# Antibody recognition of the phage activator Pag

The starting design was an antibody Fv that sat against the strands of Pag, a phage-associated late gene activator.

Target sequence: MNCPKCSHAAHTRSSVQLSENTKERYNQCQNINCGCTFKSLETVTDIIMCPGKVNPAPPHPSRVTTKTAQGQLWL

Starting design: VH: QVQLKESGPGLVAPSQSLSITCTVSGLSHTKYYANWVRQPPGKGLEWLGMIHYLGYIRYNSTLKSRLSISKDNSKSQIFLKMNSLQTIDDARYYCVRDNYDINAFAYWGQGTLVTVSA VL: QAVVTQESALTTSPGETVTLTCRSSTGAVTDENGPNWVQEKPDHLFTGLIGAMGNRVPGVPARFSGSLIGDKAALTITGAQTEDEAIYFCALLLDNEWVFGGGTKLTVL

The two are predicted to dock like this:
């Protein structure tokens, strides 16, 4: 994520998951000459491809591939 | 000068619902988290859930099925509804407005005592 | 379920420096957990002291400071005063939920 003031890289220091699709981030600019802190929202806008079944890398909840009214969403 | 006031029923019969209204004054900011927290008699604090000013809501996962949080920004009000109350839900219920810039549990109401009894 | 642990009680004297700690059962406390500190005075008077990254709530005295020390969050009161006798709760964001510690009763004698 780029700092909105100086365009240098900014790192997320903490975050709050607001929903399954949206996260609020608290960010710190990595340019020591800027020092900007700022909040941002990150949102999943679309699921393009989703496998029907997800085998857990332990521990992990599971999934299925089928034709459904959900289109290509298989989670 | 920020002021929060909880308004609730006081006494609730078992298996009935609780509705609490938090009215906020002296703080007109459009950006916030609002939280609900309870304290059972002689015990510590339990976070119930929160609402973000954009309408996103998170609940304590152990209570999620019984909780509903909502808001009315035009009246500066935050609402808590809790279903199926039992005596274990006896507590003082607090609304808490944050200081948004630092993600702090900054401003607390006086709390409203809720007792579940037949 | 995640547990947040604090000292049950601490005693200090006016003018002394005292540090309260806050530990998570899930691992080391970091900035991701947004450590918060809240003061309770009689009767049920709650006041936020410290928010994310050790930032003081406006109006909180400068003698209160928040930090990370080792694997824990810490609240340090530098030059404790008799009015600082209170119960202090920490709260950590763990798995997207806020979890409060059991509270530390601070006695100032």

Numbering runs sequentially along each chain. Antibody residues are labelled heavy or light, and unlabelled residues belong to Pag.

Heavy Tyr33, His52, Tyr56 and Arg58 gathered around Leu18. Heavy Tyr33, His52 and Tyr100 hydrogen-bonded to Glu24, and heavy Tyr100 and Asn103 to Lys39. Light Asp31 formed a salt bridge with Arg13, light Met53 lay against Arg13 and Tyr26, and light Asn96 bonded to the Gln17 backbone.

All structures and outcomes here are a structural model's predictions, plausible but not verified by experiment. Each trial was compared with the baseline, the best design up to that point.

## Trial 1

The replacements were heavy Tyr56 to Arg and light Asn96 to Lys. The tyrosine had rested on Leu18, Ser19 and Thr22, and the asparagine had bonded to the Gln17 backbone. The variant was predicted to bind worse and was set aside. No reliable pose emerged, so the cost could not be assigned to either long, positively charged side chain.

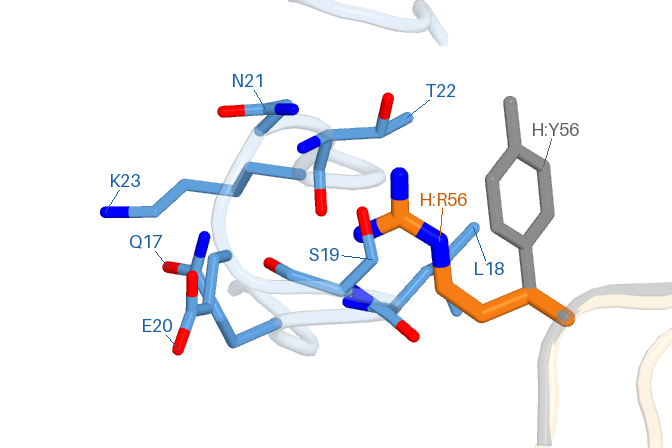
Heavy Tyr56 to Arg, overlaid on the earlier pose near Leu18, Ser19 and Thr22, with the old side chain gray, the new orange and target residues blue. Dashes in these pictures mark polar contacts in a single prediction; the text goes by what most predictions agree on, which may be fewer bonds.

## Trial 2

Light Gly34 to Glu added a side chain where there had been no consistent contact with Pag. This design was predicted to bind far better and became the baseline. The glutamate lay against Ser14 and hydrogen-bonded to it. The pose also shifted, bringing heavy Tyr33 into a hydrogen bond with Lys39 and heavy Arg58 against Val16. A carboxylate readily accepts a serine hydroxyl's hydrogen, and this new anchor probably helped seat the antibody.

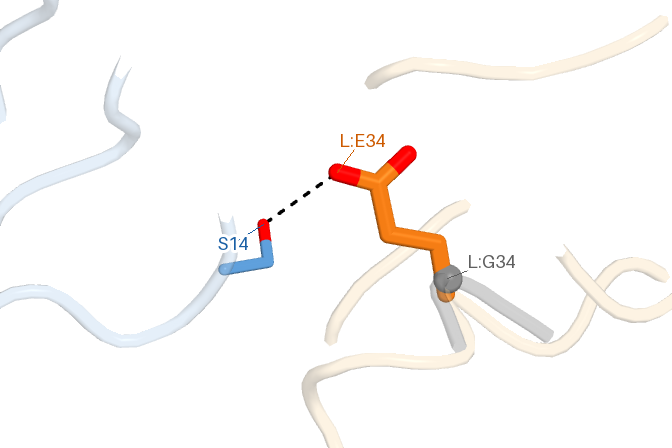
Light Gly34 to Glu, beside Ser14.

## Trial 3

Heavy Tyr56 to Phe removed the hydroxyl from the ring covering Leu18, Ser19 and Thr22. Predicted binding was essentially unchanged, and the tyrosine stayed. Phenylalanine covered the same residues, suggesting that the hydroxyl contributed little.

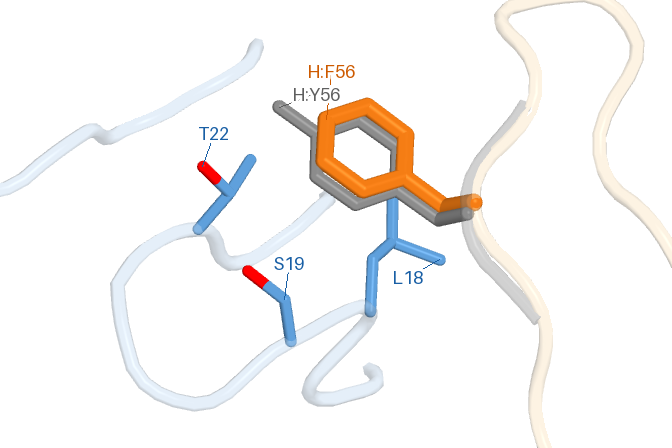
Heavy Tyr56 to Phe, with Leu18, Ser19 and Thr22.

## Trial 4

Heavy Tyr56 to Gln, Tyr100 to Phe, Asp101 to Val and Asn103 to Phe were made together. Heavy Tyr56 had covered the Leu18 patch, heavy Tyr100 and Asn103 had bonded to Lys39, and heavy Asp101 had grazed Tyr26. By the model, the variant was far less likely to bind, and it was dropped. It had no dependable pose. Making heavy CDR3 so much more hydrophobic may have left Lys39 short of partners, though no replacement was isolated.

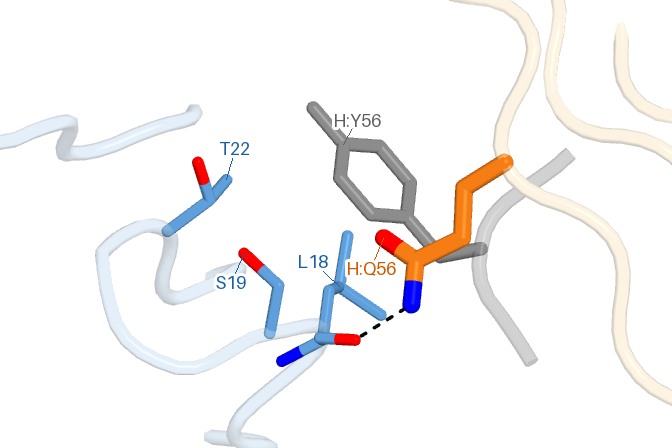
Heavy Tyr56 to Gln, with Leu18, Ser19 and Thr22.

## Trial 5

Heavy Tyr33 to Phe accompanied heavy Asp101 to Gln. The tyrosine had hydrogen-bonded to Glu24 and Lys39, while the aspartate had only brushed Tyr26. Predicted binding worsened, so the baseline stood. The phenylalanine made no lasting contact, and the glutamine merely skimmed Tyr26 and Lys39. Losing the hydroxyl's bonds without compensation may have mattered, as may losing the negative charge.

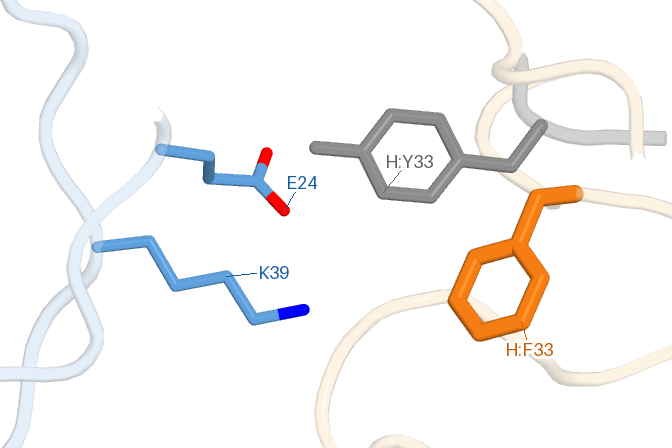
Heavy Tyr33 to Phe, with Glu24 and Lys39.

## Trial 6

This trial combined heavy Arg58 to Val with light Met53 to Phe. The arginine had leaned on Val16 and Leu18, the methionine on Arg13 and Tyr26. The pair was predicted to bind better and was carried forward. The valine made only glancing contact with Gln17 and Leu18, but the phenylalanine added Ser14 to the methionine's partners, and heavy Asn103 settled against Tyr26. A flat aromatic ring plausibly suited the arginine and tyrosine surfaces, although either replacement could have contributed.

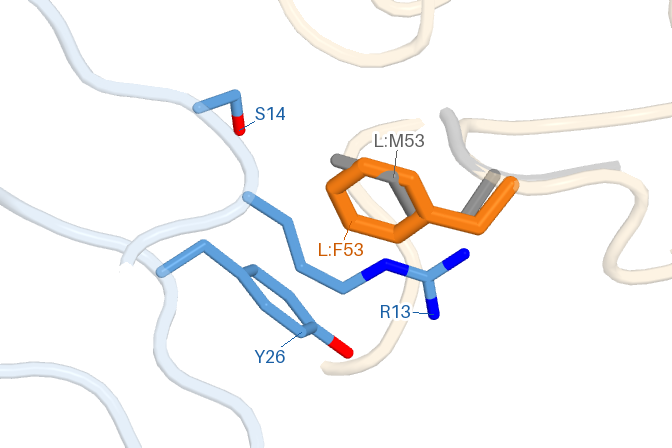
Light Met53 to Phe, with Arg13, Ser14 and Tyr26.

## Trial 7

Heavy Ile57 to Thr altered a residue at the fringe of Leu18. The model found binding about as likely as before, and the isoleucine was retained. Threonine was equally peripheral, which probably explained the indifference. A backbone hydrogen bond appeared between light Glu32 and Arg13 without evident benefit.

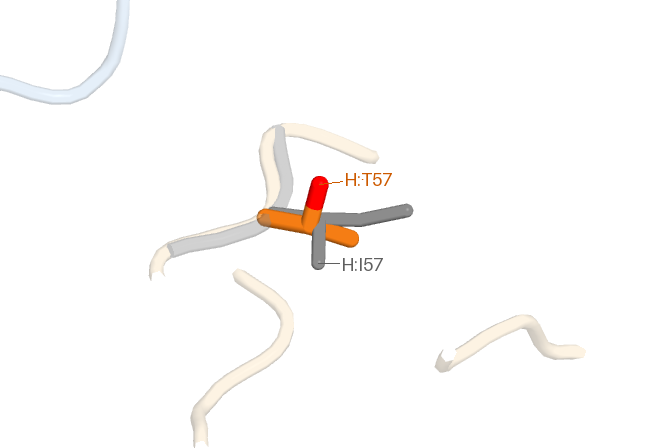
Heavy Ile57 to Thr, with no target residue close enough to draw.

## Trial 8

The replacements were heavy Tyr33 to Arg, His52 to Ile and Tyr56 to Leu, plus light Leu93 to Thr. Heavy Tyr33 had bonded to Glu24 and Lys39, heavy His52 had bonded to Glu24 and joined heavy Tyr56 on Leu18, and light Leu93 had grazed Ser15. The combination was predicted to bind far worse and was discarded. The model could not place it with confidence. Removing the rings around Leu18 and Glu24 at once may have dismantled that part of the interface.

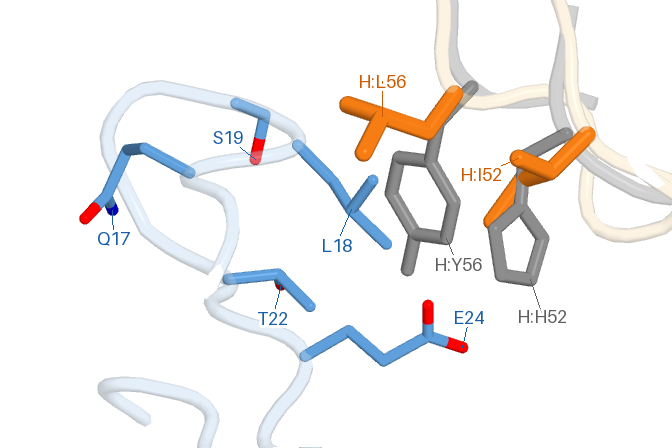
Heavy Tyr56 to Leu and His52 to Ile, overlaid on the earlier pose near Leu18, Thr22 and Glu24.

## Trial 9

Heavy Tyr33 to Arg was paired with light Leu93 to Pro, again changing the partner of Glu24 and Lys39 and the distant neighbour of Ser15. Predicted binding held level, and neither was adopted. The arginine only brushed Val16, the proline made no regular contact, and heavy Asn103 left Tyr26. Heavy Tyr100, however, gained a hydrogen bond to Glu24, perhaps compensating for the missing tyrosine.

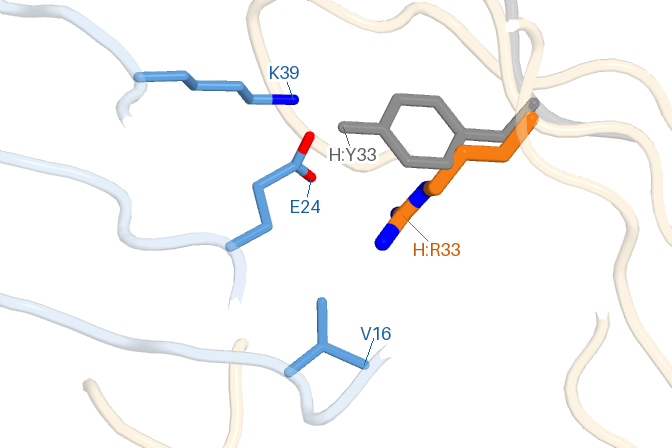
Heavy Tyr33 to Arg, with Val16, Glu24 and Lys39.

## Trial 10

Heavy Tyr56 to Phe, over Leu18, Ser19 and Thr22, was tried on the newer baseline. It was predicted to bind about equally well and was not kept. The ring held its contacts, again suggesting a dispensable hydroxyl. Elsewhere, light Glu32 gained a backbone bond with Arg13, while heavy Asn103 slipped off Tyr26.

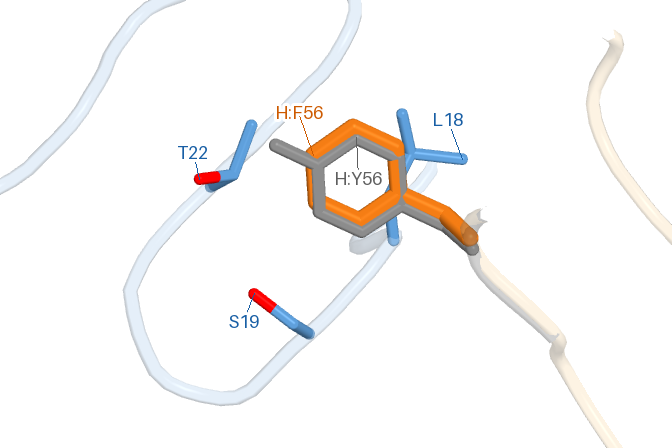
Heavy Tyr56 to Phe, beside Leu18, Ser19 and Thr22.

## Trial 11

Heavy Leu54 to Phe and Tyr56 to Phe were combined with light Phe53 to Ser and Asn96 to Asp. The heavy residues had skimmed Leu41 and covered the Leu18 patch, respectively. Light Phe53 had lain on Arg13, Ser14 and Tyr26, and light Asn96 had bonded to the Gln17 backbone. Binding became far less likely, by the model, and the baseline remained. No convincing pose was found. Since heavy Phe56 had been tolerated alone, suspicion fell on the other replacements, including the loss of the light chain's ring and amide.

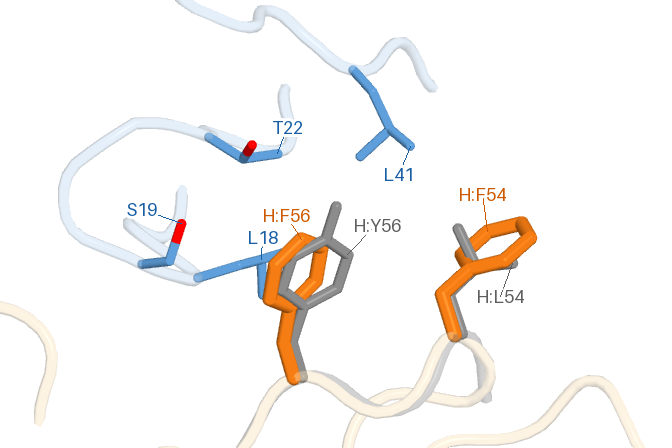
Heavy Tyr56 to Phe and Leu54 to Phe, overlaid on the earlier pose near Leu18, Ser19, Thr22 and Leu41.

## Trial 12

Heavy Tyr56 to Met and Tyr100 to Phe changed the ring on Leu18, Ser19 and Thr22 and the ring against Lys39. The prediction for binding scarcely moved, and both tyrosines stayed. Methionine touched only Leu18, suggesting that this hydrophobic contact was the useful one. Phenylalanine kept both the packing and the hydrogen bond to Lys39, which came from the heavy chain's backbone and needed no hydroxyl.

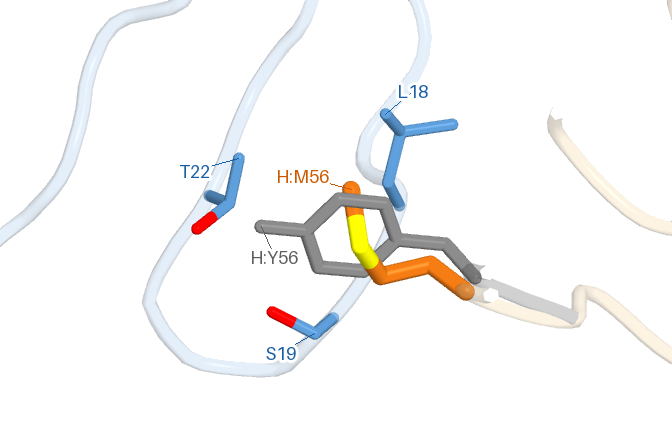
Heavy Tyr56 to Met, with Leu18, Ser19 and Thr22.

## Trial 13

Heavy His52 to Ile was tested alone. The histidine had nestled against Leu18 and Glu24 and hydrogen-bonded to the latter. The variant was predicted to bind far worse and was rejected, with no trustworthy pose. Isoleucine is branched and cannot donate a side-chain hydrogen bond, so the site probably needed the flat, polar imidazole. This replacement could by itself have accounted for trial 8.

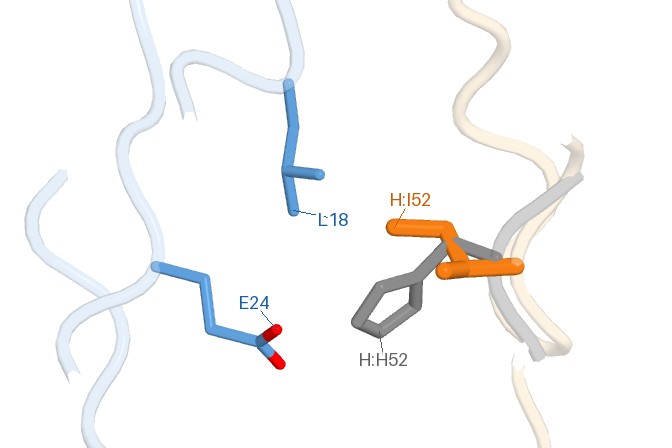
Heavy His52 to Ile, overlaid on the earlier pose near Leu18 and Glu24.

## Trial 14

Heavy Val58 to Ile enlarged a residue just within reach of Gln17 and Leu18. The model judged it neither more nor less likely to bind, and valine remained. Isoleucine did pack against Leu18, but that residue was already well covered, so further contact may have added little.

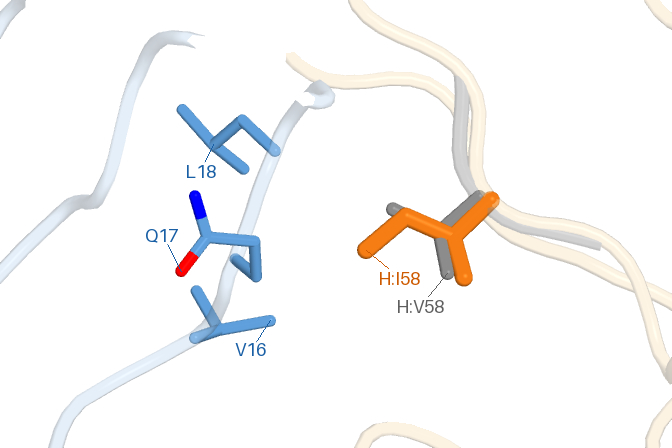
Heavy Val58 to Ile, with Val16, Gln17 and Leu18.

## Trial 15

Light Phe53 to Leu exchanged the ring on Arg13, Ser14 and Tyr26 for an aliphatic side chain. It was predicted to bind worse, so phenylalanine stayed. Leucine kept Arg13 and Tyr26 but lost Ser14. Light Ala52 and Asn55 reached Tyr26 as heavy Asn103 left it, and light Glu32 bonded to the Arg13 backbone. These gains apparently could not replace the broad aromatic face.

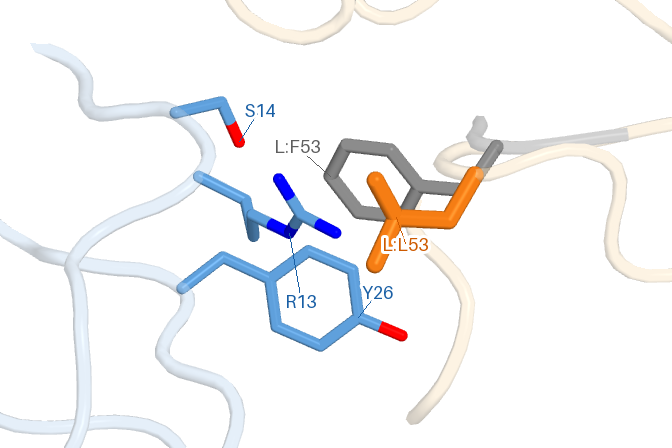
Light Phe53 to Leu, with Arg13, Ser14 and Tyr26.

## Trial 16

Heavy His52 to Tyr, Tyr56 to Glu and Asp101 to Arg were joined by light Glu32 to Ser. Heavy His52 had bonded to Glu24 and shared Leu18 with heavy Tyr56. The heavy Asp101 backbone had bonded to Tyr26, and light Glu32 had brushed Arg13 and Ser14. This variant was far less likely to bind, by the model, and was abandoned. Its pose was unresolved. Crowding near Glu24 and placing charge against Leu18 were plausible but inseparable causes.

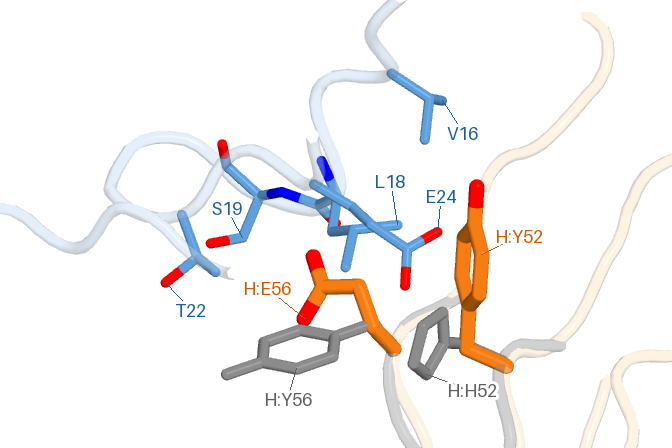
Heavy His52 to Tyr and Tyr56 to Glu, overlaid on the earlier pose near Leu18, Thr22 and Glu24.

## Trial 17

Light Asp31 to Met and Phe53 to Ala changed the salt-bridge partner of Arg13 and the ring spanning Arg13, Ser14 and Tyr26. The pair was predicted to bind worse and was not retained. Both new residues touched only Arg13. Losing the charge pairing, the wider aromatic contact or both probably explained the decline.

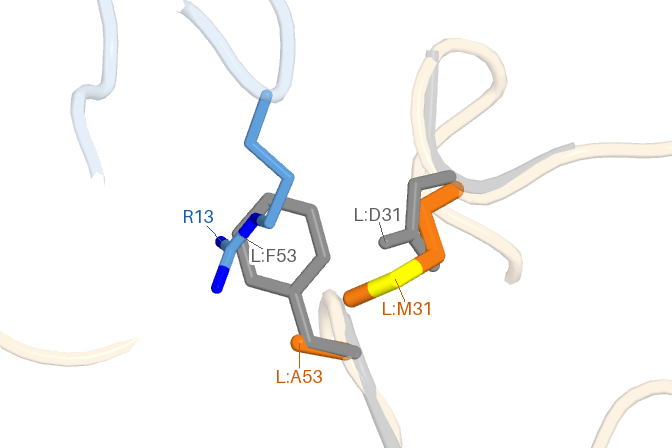
Light Phe53 to Ala and Asp31 to Met, with Arg13.

## Trial 18

Heavy His29 to Ser, Tyr56 to Phe and Asn99 to Asp were made with light Glu32 to Pro. Heavy His29 and Asn99 had no stable contacts, heavy Tyr56 had covered Leu18, Ser19 and Thr22, and light Glu32 had grazed Arg13 and Ser14. The design was predicted to bind better and became the baseline.

The replaced positions kept the same contacts, but the pose shifted. Heavy Tyr33 gained packing on Leu18 and lost its bond to Lys39, heavy Tyr100 packed against and bonded to Glu24, and heavy Asn103 left Tyr26. Altered loop shape may have been responsible, but the contacts singled out no replacement.

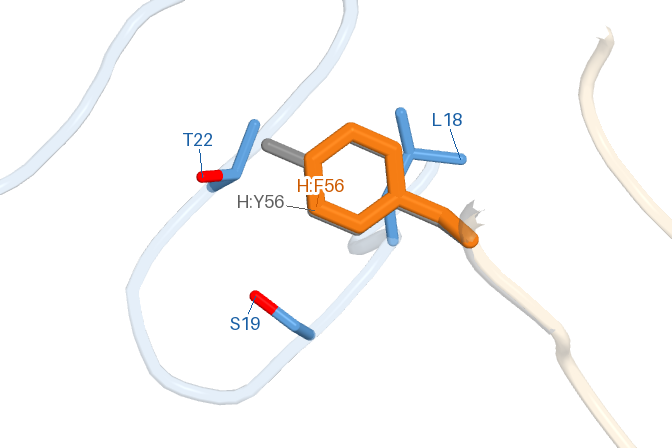
Heavy Tyr56 to Phe, with Leu18, Ser19 and Thr22.

## The resulting design

The design from trial 18 was the best overall. It was predicted to bind far better than the start, with a moderately confident interface. It carried heavy Ser29, Phe56, Val58 and Asp99, and light Pro32, Glu34 and Phe53.

Final design: VH: QVQLKESGPGLVAPSQSLSITCTVSGLSSTKYYANWVRQPPGKGLEWLGMIHYLGFIVYNSTLKSRLSISKDNSKSQIFLKMNSLQTIDDARYYCVRDDYDINAFAYWGQGTLVTVSA VL: QAVVTQESALTTSPGETVTLTCRSSTGAVTDPNEPNWVQEKPDHLFTGLIGAFGNRVPGVPARFSGSLIGDKAALTITGAQTEDEAIYFCALLLDNEWVFGGGTKLTVL

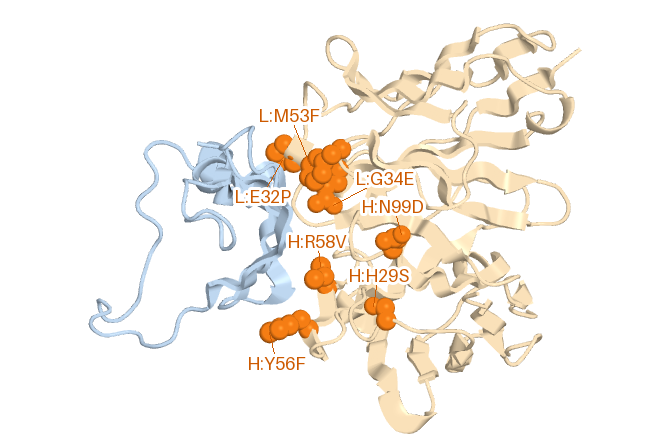
The final complex, with Pag pale blue, the antibody pale orange and side chains differing from the start as orange spheres.

## What Pag asked of a binder

The clearest predicted preferences were glutamate at light 34 for Ser14, histidine at heavy 52 for Leu18 and Glu24, and an aromatic ring at light 53 across Arg13, Ser14 and Tyr26. At heavy 56, tyrosine, phenylalanine or, in a paired replacement, methionine served to cover Leu18.

Polar partners completed the modelled interface: heavy Tyr33 and Tyr100 for Glu24, heavy Asn103 and the heavy Tyr100 backbone for Lys39, the heavy Asp101 backbone for Tyr26, light Asp31 for Arg13, and light Asn96 for the Gln17 backbone. None was replaced alone, and each tyrosine could be exchanged in one combination without predicted cost.

The predictions favored avoiding isoleucine at heavy 52 and smaller side chains at light 53. Less certainly, they argued against charge at heavy 56 or light 96, and against stripping several polar partners at once.